# Mutating a nanobody against the trigger factor PPIase domain

The target is the FKBP-type PPIase domain of trigger factor from Leptospira borgpetersenii serovar Hardjo-bovis.

Target sequence: GDIIDMEYTVCEKGQEPKNASNTSNDYHLGHENNLKGFDENLYGLGVGDRKEFSHTFPEDYLQNEVAGKTFEYSVTIKALYVNILP

Starting nanobody, numbered sequentially along the chain: QVQLQESGGGLVQAGGSLRLSCAASGRTFILNTMGWFRKAPGKEREFVAAISFMAGRIYYADSVKGRFAFSRDNAKNTVYLQMNSLKPEDTAVYYCVASPNLGRVSLDAERYDYWGQGTQVTVSS

Here is the predicted structure of the unmutated complex.
């Protein structure tokens, strides 16, 4: 799959957004170890595209503060890299 | 605002063990990556180990693989670095680091938003 750089904001569902933007680089779309259900929101986006979506984390997620909760994301694609085979 | 506090450093003889702890406080829910860098005199800051929580993957520098073990306490936003078979070359200030980065764990110190104050580890022969 593609590799992307993105900026995103996130807040817990039902709480006030904080407007803090986060940078995420070298994100490998479709990697088998990625969080299930997350990448489906990012497919088909190009550089400059913005997508809003919700994600609910598994109850057994490693971070107790996040586990089992629903968060609302806003993602902007900043760069897109495609693996090209010879 | 995120704050990181390291503990567990000290003086140990070669071949010995130490366990470092790093507790995160503040807006910790945004942290997807936590880990450790070290700085020895005359050297650049060097990646040691980190986890990406979202990807569930732990990464180690080649120089510490098999000797150091990364772990976390699910209840406390705390990560640990168990350092076994310590060598004089492991002598350094160890820094806890964190980032909201969702992608692959970076080996570049410049990619980490949050840094602790550091804890000294000294390994004597």

All structures and binding outcomes here are computational predictions, and none has been measured.

Variant 1. S52N and M54P alter the nanobody's CDR2, where S52 has no steady target contact and M54 packs against target L35 and F38, its backbone hydrogen-bonding to Y61. Computed binding goes up, and this variant becomes the baseline for further mutations. P54 keeps only the L35 contact, while N52 grazes target N33 and binder A55 settles against it. Binder R27 gains a hydrogen bond to the target's V10 backbone, although binder G103 and R104 lose theirs. Proline may stiffen the loop in a useful shape, but its effect cannot be separated from that of S52N.

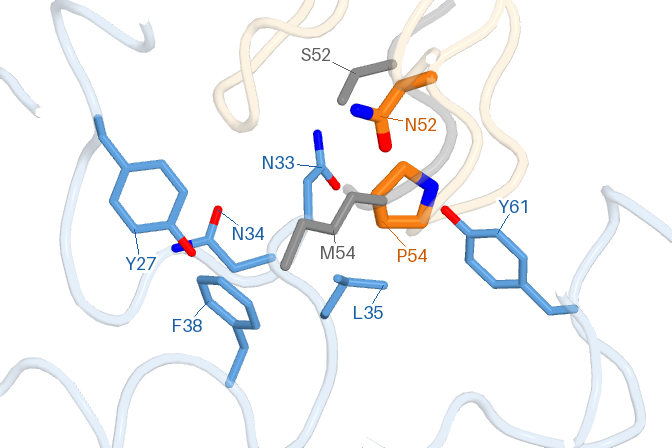
M54P and S52N, with old side chains in gray, new ones in orange, and target residues including N33, L35, F38 and Y61 in blue. Each close-up shows one of several predicted models, with close polar atoms joined by dashes; a bond that most other predictions lack is treated as absent in the text.

Variant 2. R27S, F53Y and L102V span all three CDRs. R27 touches target V10 and K18, and F53 lies against target Y61 and Q63. L102 nestles among target M6, Y8, S24, Y27 and F38, with a backbone hydrogen bond to S24. The variant ranks far lower and is discarded. No reliable binding pose emerges, so contacts cannot explain the drop, though valine may be too short for that largely hydrophobic pocket.

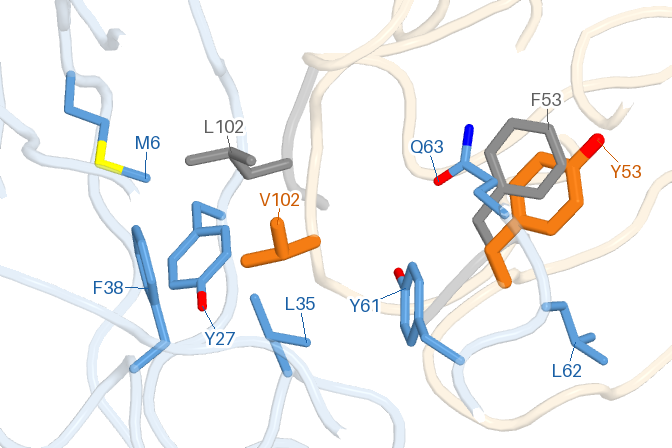
L102V and F53Y with target M6, Y27, F38, Y61 and Q63.

Variant 3. R57Y replaces a CDR2 arginine that forms a salt bridge with target E32, and L102W replaces the pocket leucine in CDR3. Computed binding goes down sharply, so the baseline stands. The complex is too uncertain to interpret, but tryptophan could overfill the pocket, and tyrosine cannot supply the charge for a salt bridge.

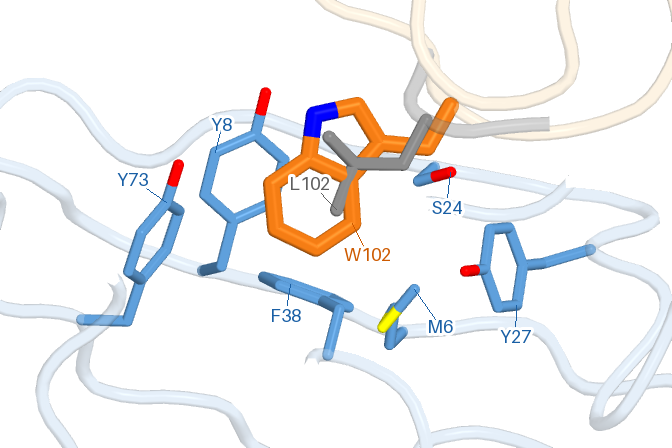
L102W among target M6, Y8, Y27, F38 and Y73.

Variant 4. F29N, F53Y and G103I come together. In CDR1, F29 rests on target V10, E65 and F71. F53 meets target Y61 and Q63, and G103 in CDR3 brushes target S24 and Y27. This variant ranks far below the baseline and is dropped. Without a dependable pose the cause is unclear, although a small, polar asparagine would be expected to cover V10 and F71 poorly.

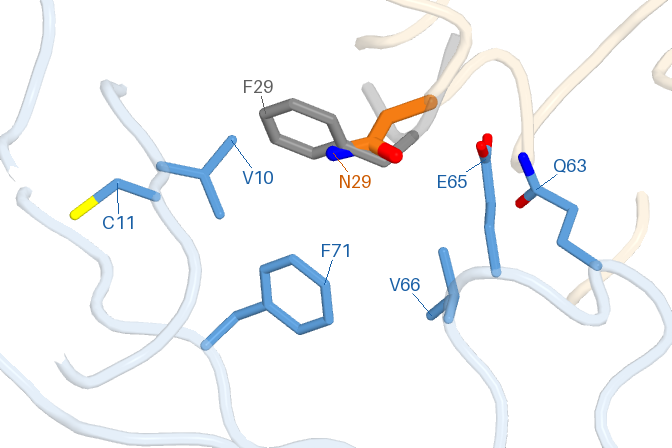
F29N, overlaid on the earlier design's pose, with target V10, E65 and F71.

Variant 5. F29Y and F53Y add hydroxyls to the rings facing target V10 and F71 and target Y61 and Q63, respectively, while L31I changes a CDR1 residue that only skims Q63. The variant ranks higher, and all three mutations are carried forward. Y29 still covers V10 and F71, Y53 adds packing with target L62, and the I31 backbone hydrogen-bonds to Q63. The gain may come from a closer fit around L62 and Q63 with both rings preserved. F53Y now looks a less likely cause of the losses in variants 2 and 4.

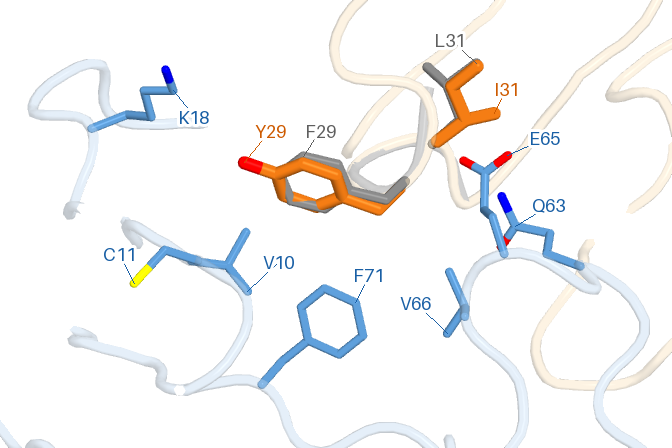
F29Y and L31I beside target V10, Q63, E65 and F71.

Variant 6. I30L, Y53E and G103L alter one residue in each CDR. I30 lightly touches target Y8, V10 and N22, Y53 covers target Y61, L62 and Q63, and G103 lies at the pocket's edge. Computed binding goes down steeply, and the baseline is kept. No trustworthy pose shows why. Glutamate may be a poor substitute for an aromatic ring, and the loop may need glycine's small size or flexibility at 103, which would also fit variant 4.

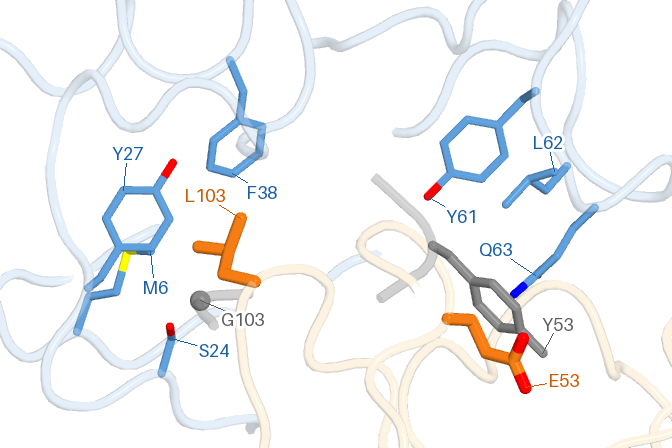
G103L and Y53E with target S24, Y27, Y61, L62 and Q63.

Variant 7. A55S changes the CDR2 alanine against target N33, and N101E changes a CDR3 asparagine that packs and hydrogen-bonds with target S24. Computed binding is about the same, and neither mutation is adopted. Both new residues keep their packing, though the S24 hydrogen bond disappears, as does the one from binder I31 to target Q63. These positions appear to tolerate modest polar substitutions.

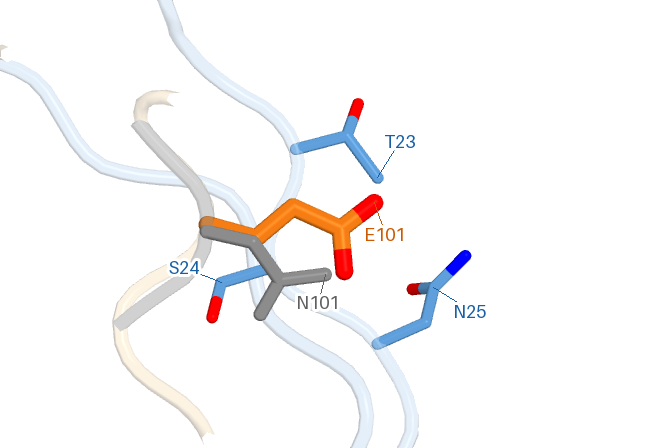
N101E next to target T23, S24 and N25.

Variant 8. Y29F removes the hydroxyl from the ring on target V10 and F71, and Y53W enlarges the ring on target Y61, L62 and Q63. The pair ranks much lower and is set aside. The nanobody cannot be placed reliably. Since earlier baselines carry F29, suspicion falls on the bulk of tryptophan.

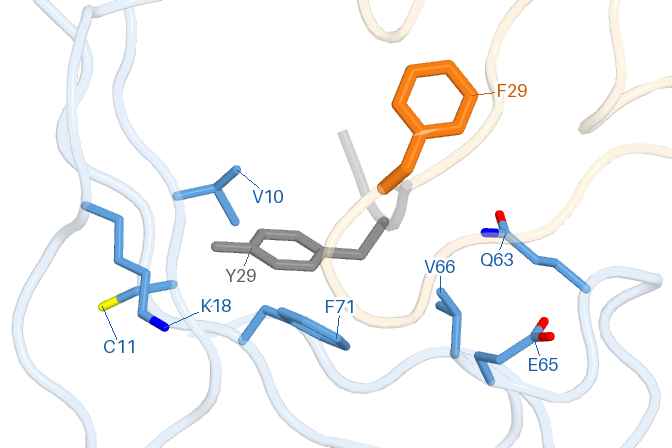
Y29F near target V10, C11, E65 and F71.

Variant 9. Y29F returns with R57E and Y59F in CDR2. In the baseline, Y29 covers target V10 and F71, R57 grazes target N33, and Y59 hydrogen-bonds to N33. The ranking is essentially unchanged, so the baseline stays. F29 keeps its packing and adds target C11, while E57 picks up a hydrogen bond to N33 as F59 loses one. Either ring seems acceptable at 29, which strengthens the case against Y53W.

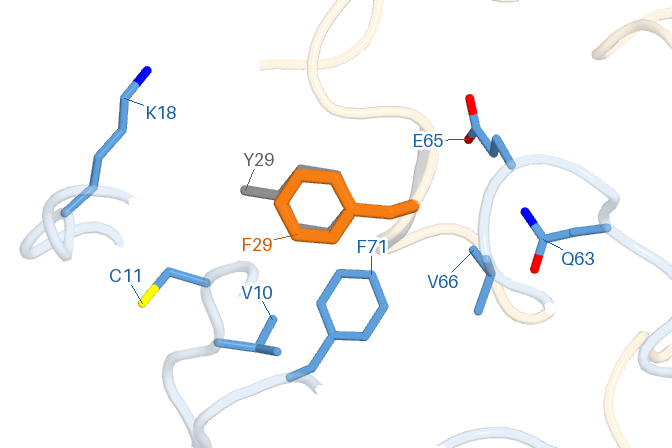
Y29F with target V10, C11, V66 and F71.

Variant 10. T28L, Y29F and L102I are combined. T28 in CDR1 hydrogen-bonds to target E65 and, through its backbone, Q63. Y29 lies on target V10 and F71, and L102 fills the pocket. Computed binding goes down markedly, and the mutations are discarded. L28 touches E65 but makes neither hydrogen bond, F29 retains only V10, and I102 loses packing with target M6 and S24. As variant 9 tolerates F29, the lost threonine bonds or the altered pocket fit are likelier causes.

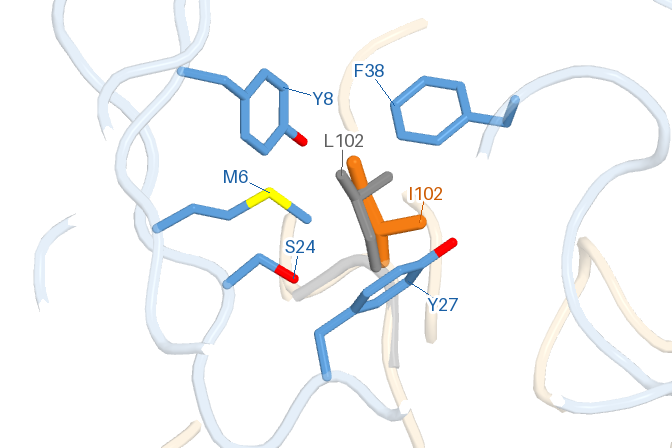
L102I among target M6, Y8, S24, Y27 and F38.

Variant 11. R27K and Y29D both fall in CDR1, where R27 hydrogen-bonds to the target's V10 backbone and lies along K18, and Y29 covers target V10 and F71. The variant ranks far lower and is not kept. K27 loses the hydrogen bond and sits close to the like-charged K18, while D29 retains only F71. Lysine probably cannot reproduce arginine's reach, and a short carboxylate is ill suited to a hydrophobic patch.

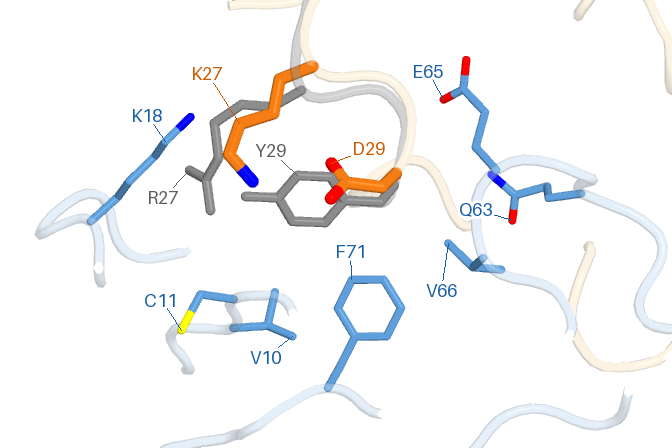
Y29D and R27K beside target V10, K18, E65 and F71.

Variant 12. L102F and R104Y put rings into CDR3, replacing the pocket leucine and an arginine that forms a salt bridge with target D26 and a hydrogen bond with H28. Computed binding goes down by a wide margin, leaving the baseline in place. F102 reaches target L35 and Y73 but stops packing against M6 and S24. Y104 merely rests on D26, whose salt bridge passes to binder R111. A mismatched pocket shape, the lost polar contacts, or both may be responsible.

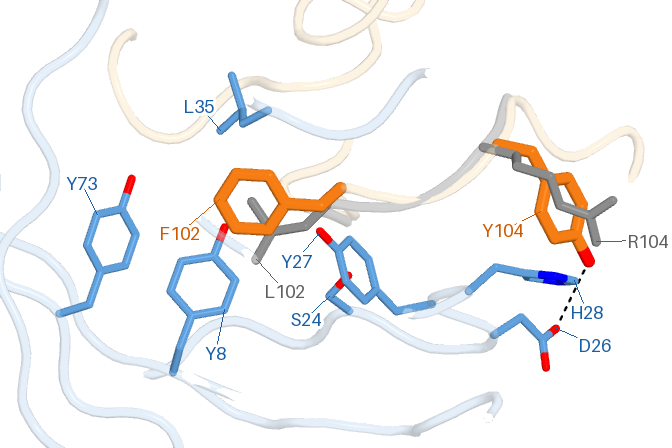
L102F and R104Y with target Y8, D26, Y27, H28, L35 and Y73.

Variant 13. N101A and L102R replace the asparagine bonded to target S24 and the neighboring pocket leucine. This variant ranks much lower and is dropped. A101 keeps the packing without the bond, and R102 hydrogen-bonds to target Y8 but loses F38. One new hydrogen bond is unlikely to repay the cost of burying a charge among nonpolar side chains.

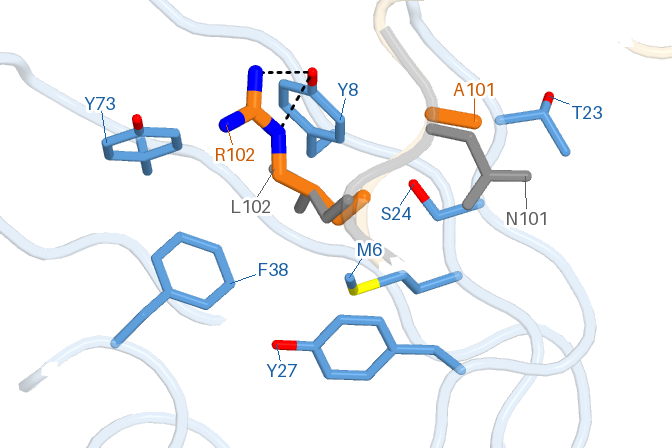
L102R and N101A with target M6, Y8, S24, Y27 and F38.

Variant 14. N101K and L102I change the same residues, on target S24 and in the pocket. Computed binding goes down sharply, and the baseline holds. K101 lies against target T23 and S24 without a hydrogen bond, and binder I31 loses its bond to target Q63. I102 still reaches target M6, Y8, Y27 and F38 and adds L35, so its contacts do not explain the loss. Isoleucine's branching near the backbone may strain the fit, consistent with variant 10, but lysine could also contribute.

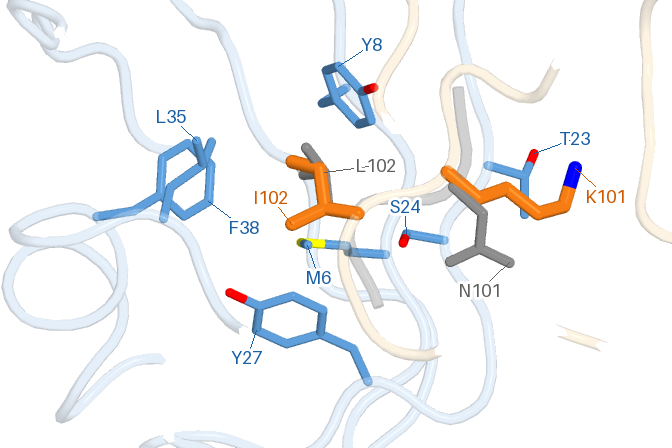
L102I and N101K near target M6, Y8, T23, S24 and F38.

Variant 15. T28H replaces the threonine bonded to target Q63 and E65, and N52Q lengthens a CDR2 side chain that just reaches target N33. The variant ranks far below the baseline and is set aside. No credible pose is available to explain this, though together with variant 10 it suggests that position 28 prefers a small hydrogen-bonding residue.

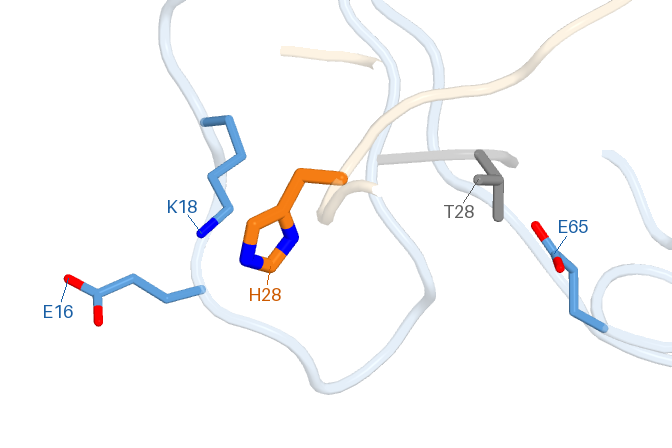
T28H, overlaid on the earlier design's pose, with target E16, K18 and E65.

Variant 16. G56R in CDR2 joins P100S and N101E in CDR3. G56 scarcely contacts target L62, P100 rests on target N22 with a backbone hydrogen bond to Y8, and N101 bonds to target S24. Computed binding goes up, making this the new baseline. R56 lies along target D60 and L62, forming a salt bridge with D60 and a hydrogen bond to its backbone. S100 preserves proline's contacts and E101 bonds to the target's N25 backbone, while binder Y29 and Y59 lose their hydrogen bonds. The new charge pair is a plausible source of the gain, but no variant isolates it.

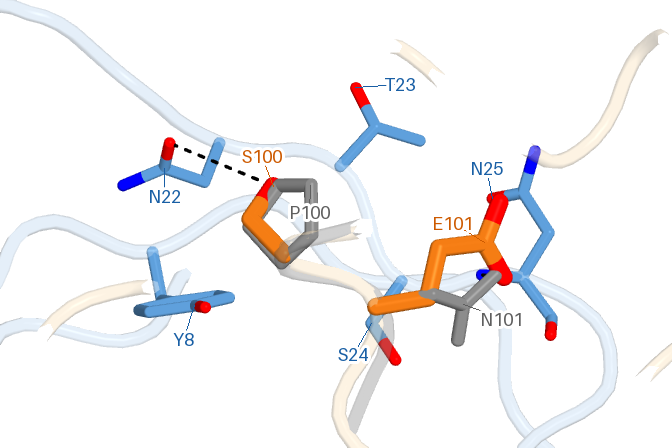
N101E and P100S beside target Y8, N22, S24 and N25.

Variant 17. S100K changes the serine touching target Y8 and N22, and L102N exchanges the pocket leucine for a polar residue of similar size. The result ranks far lower and is discarded. Its pose is too uncertain to assign contacts, but an amide would probably be costly to bury in the pocket, and lysine may crowd N22.

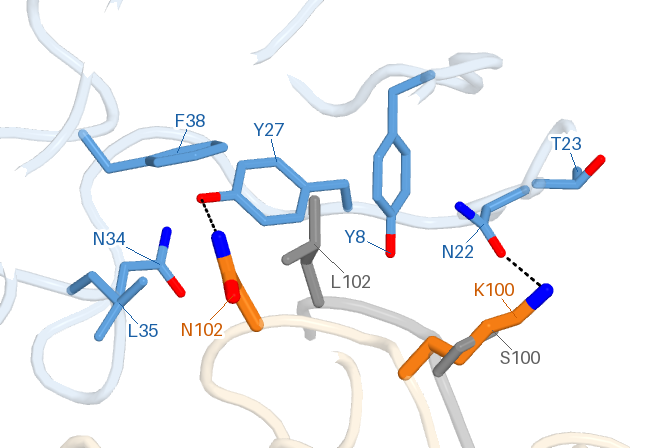
L102N and S100K with target Y8, N22, Y27, L35 and F38.

Variant 18. Y53I replaces the ring on target Y61, L62 and Q63, and R104K changes an arginine that now only brushes target H28 and H31. Computed binding goes down, and the baseline is retained. I53 touches the same residues as tyrosine and K104 grazes H28, but binder I31 and E101 lose their hydrogen bonds. Isoleucine may cover this surface less well than a flat ring, although R104K could share the blame.

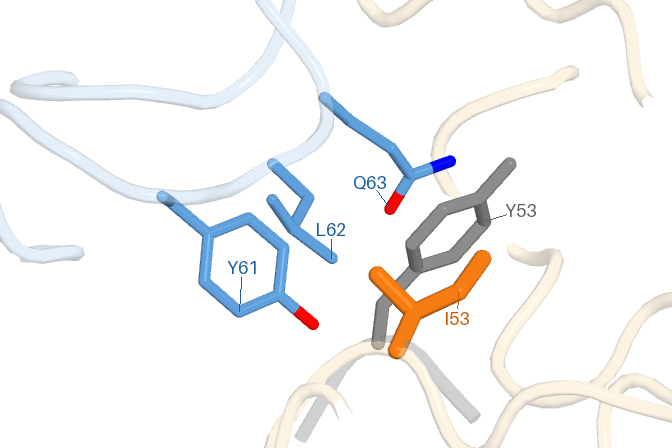
Y53I against target Y61, L62 and Q63.

The best design overall is variant 16, which ranks far higher than the start and has a confidently predicted interface. It carries F29Y, L31I, S52N, F53Y, M54P, G56R, P100S and N101E.

Final sequence: QVQLQESGGGLVQAGGSLRLSCAASGRTYIINTMGWFRKAPGKEREFVAAINYPARRIYYADSVKGRFAFSRDNAKNTVYLQMNSLKPEDTAVYYCVASSELGRVSLDAERYDYWGQGTQVTVSS

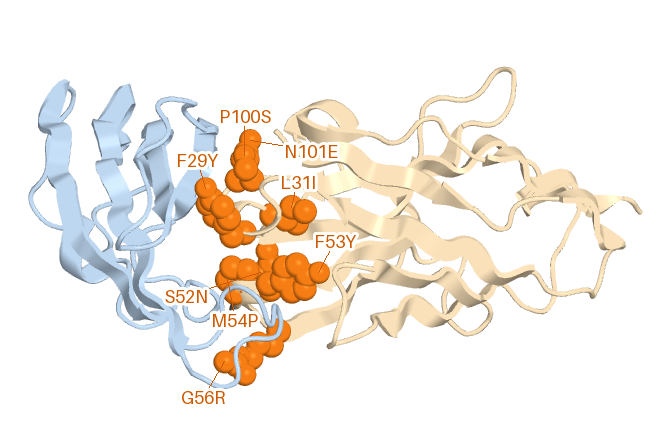
The whole final complex, with the target in pale blue, the binder in pale orange and side chains that differ from the start as orange spheres.

The predictions favor a binder built around three hydrophobic contacts. Leucine at 102 fills the pocket lined by target M6, Y8, Y27 and F38. Tyrosine or phenylalanine at 29 covers target V10 and F71, and a similar ring at 53, tyrosine in the best design, lies over target Y61, L62 and Q63. Proline at 54 adds packing against target L35.

Around these, the favored design places polar partners: arginine at 27 for the target's V10 backbone, threonine at 28 for target E65, and arginine at 56 for target D60. Binder positions 55, 57, 59 and 101 allow some variation.

Because mutations always come in groups, the cautions are inferences. Every variant that replaces binder L102 ranks far lower, even with isoleucine. The predictions also disfavor small polar or acidic residues at 29, glutamate, tryptophan or, less strongly, isoleucine at 53, and bulkier residues in place of binder T28 or G103.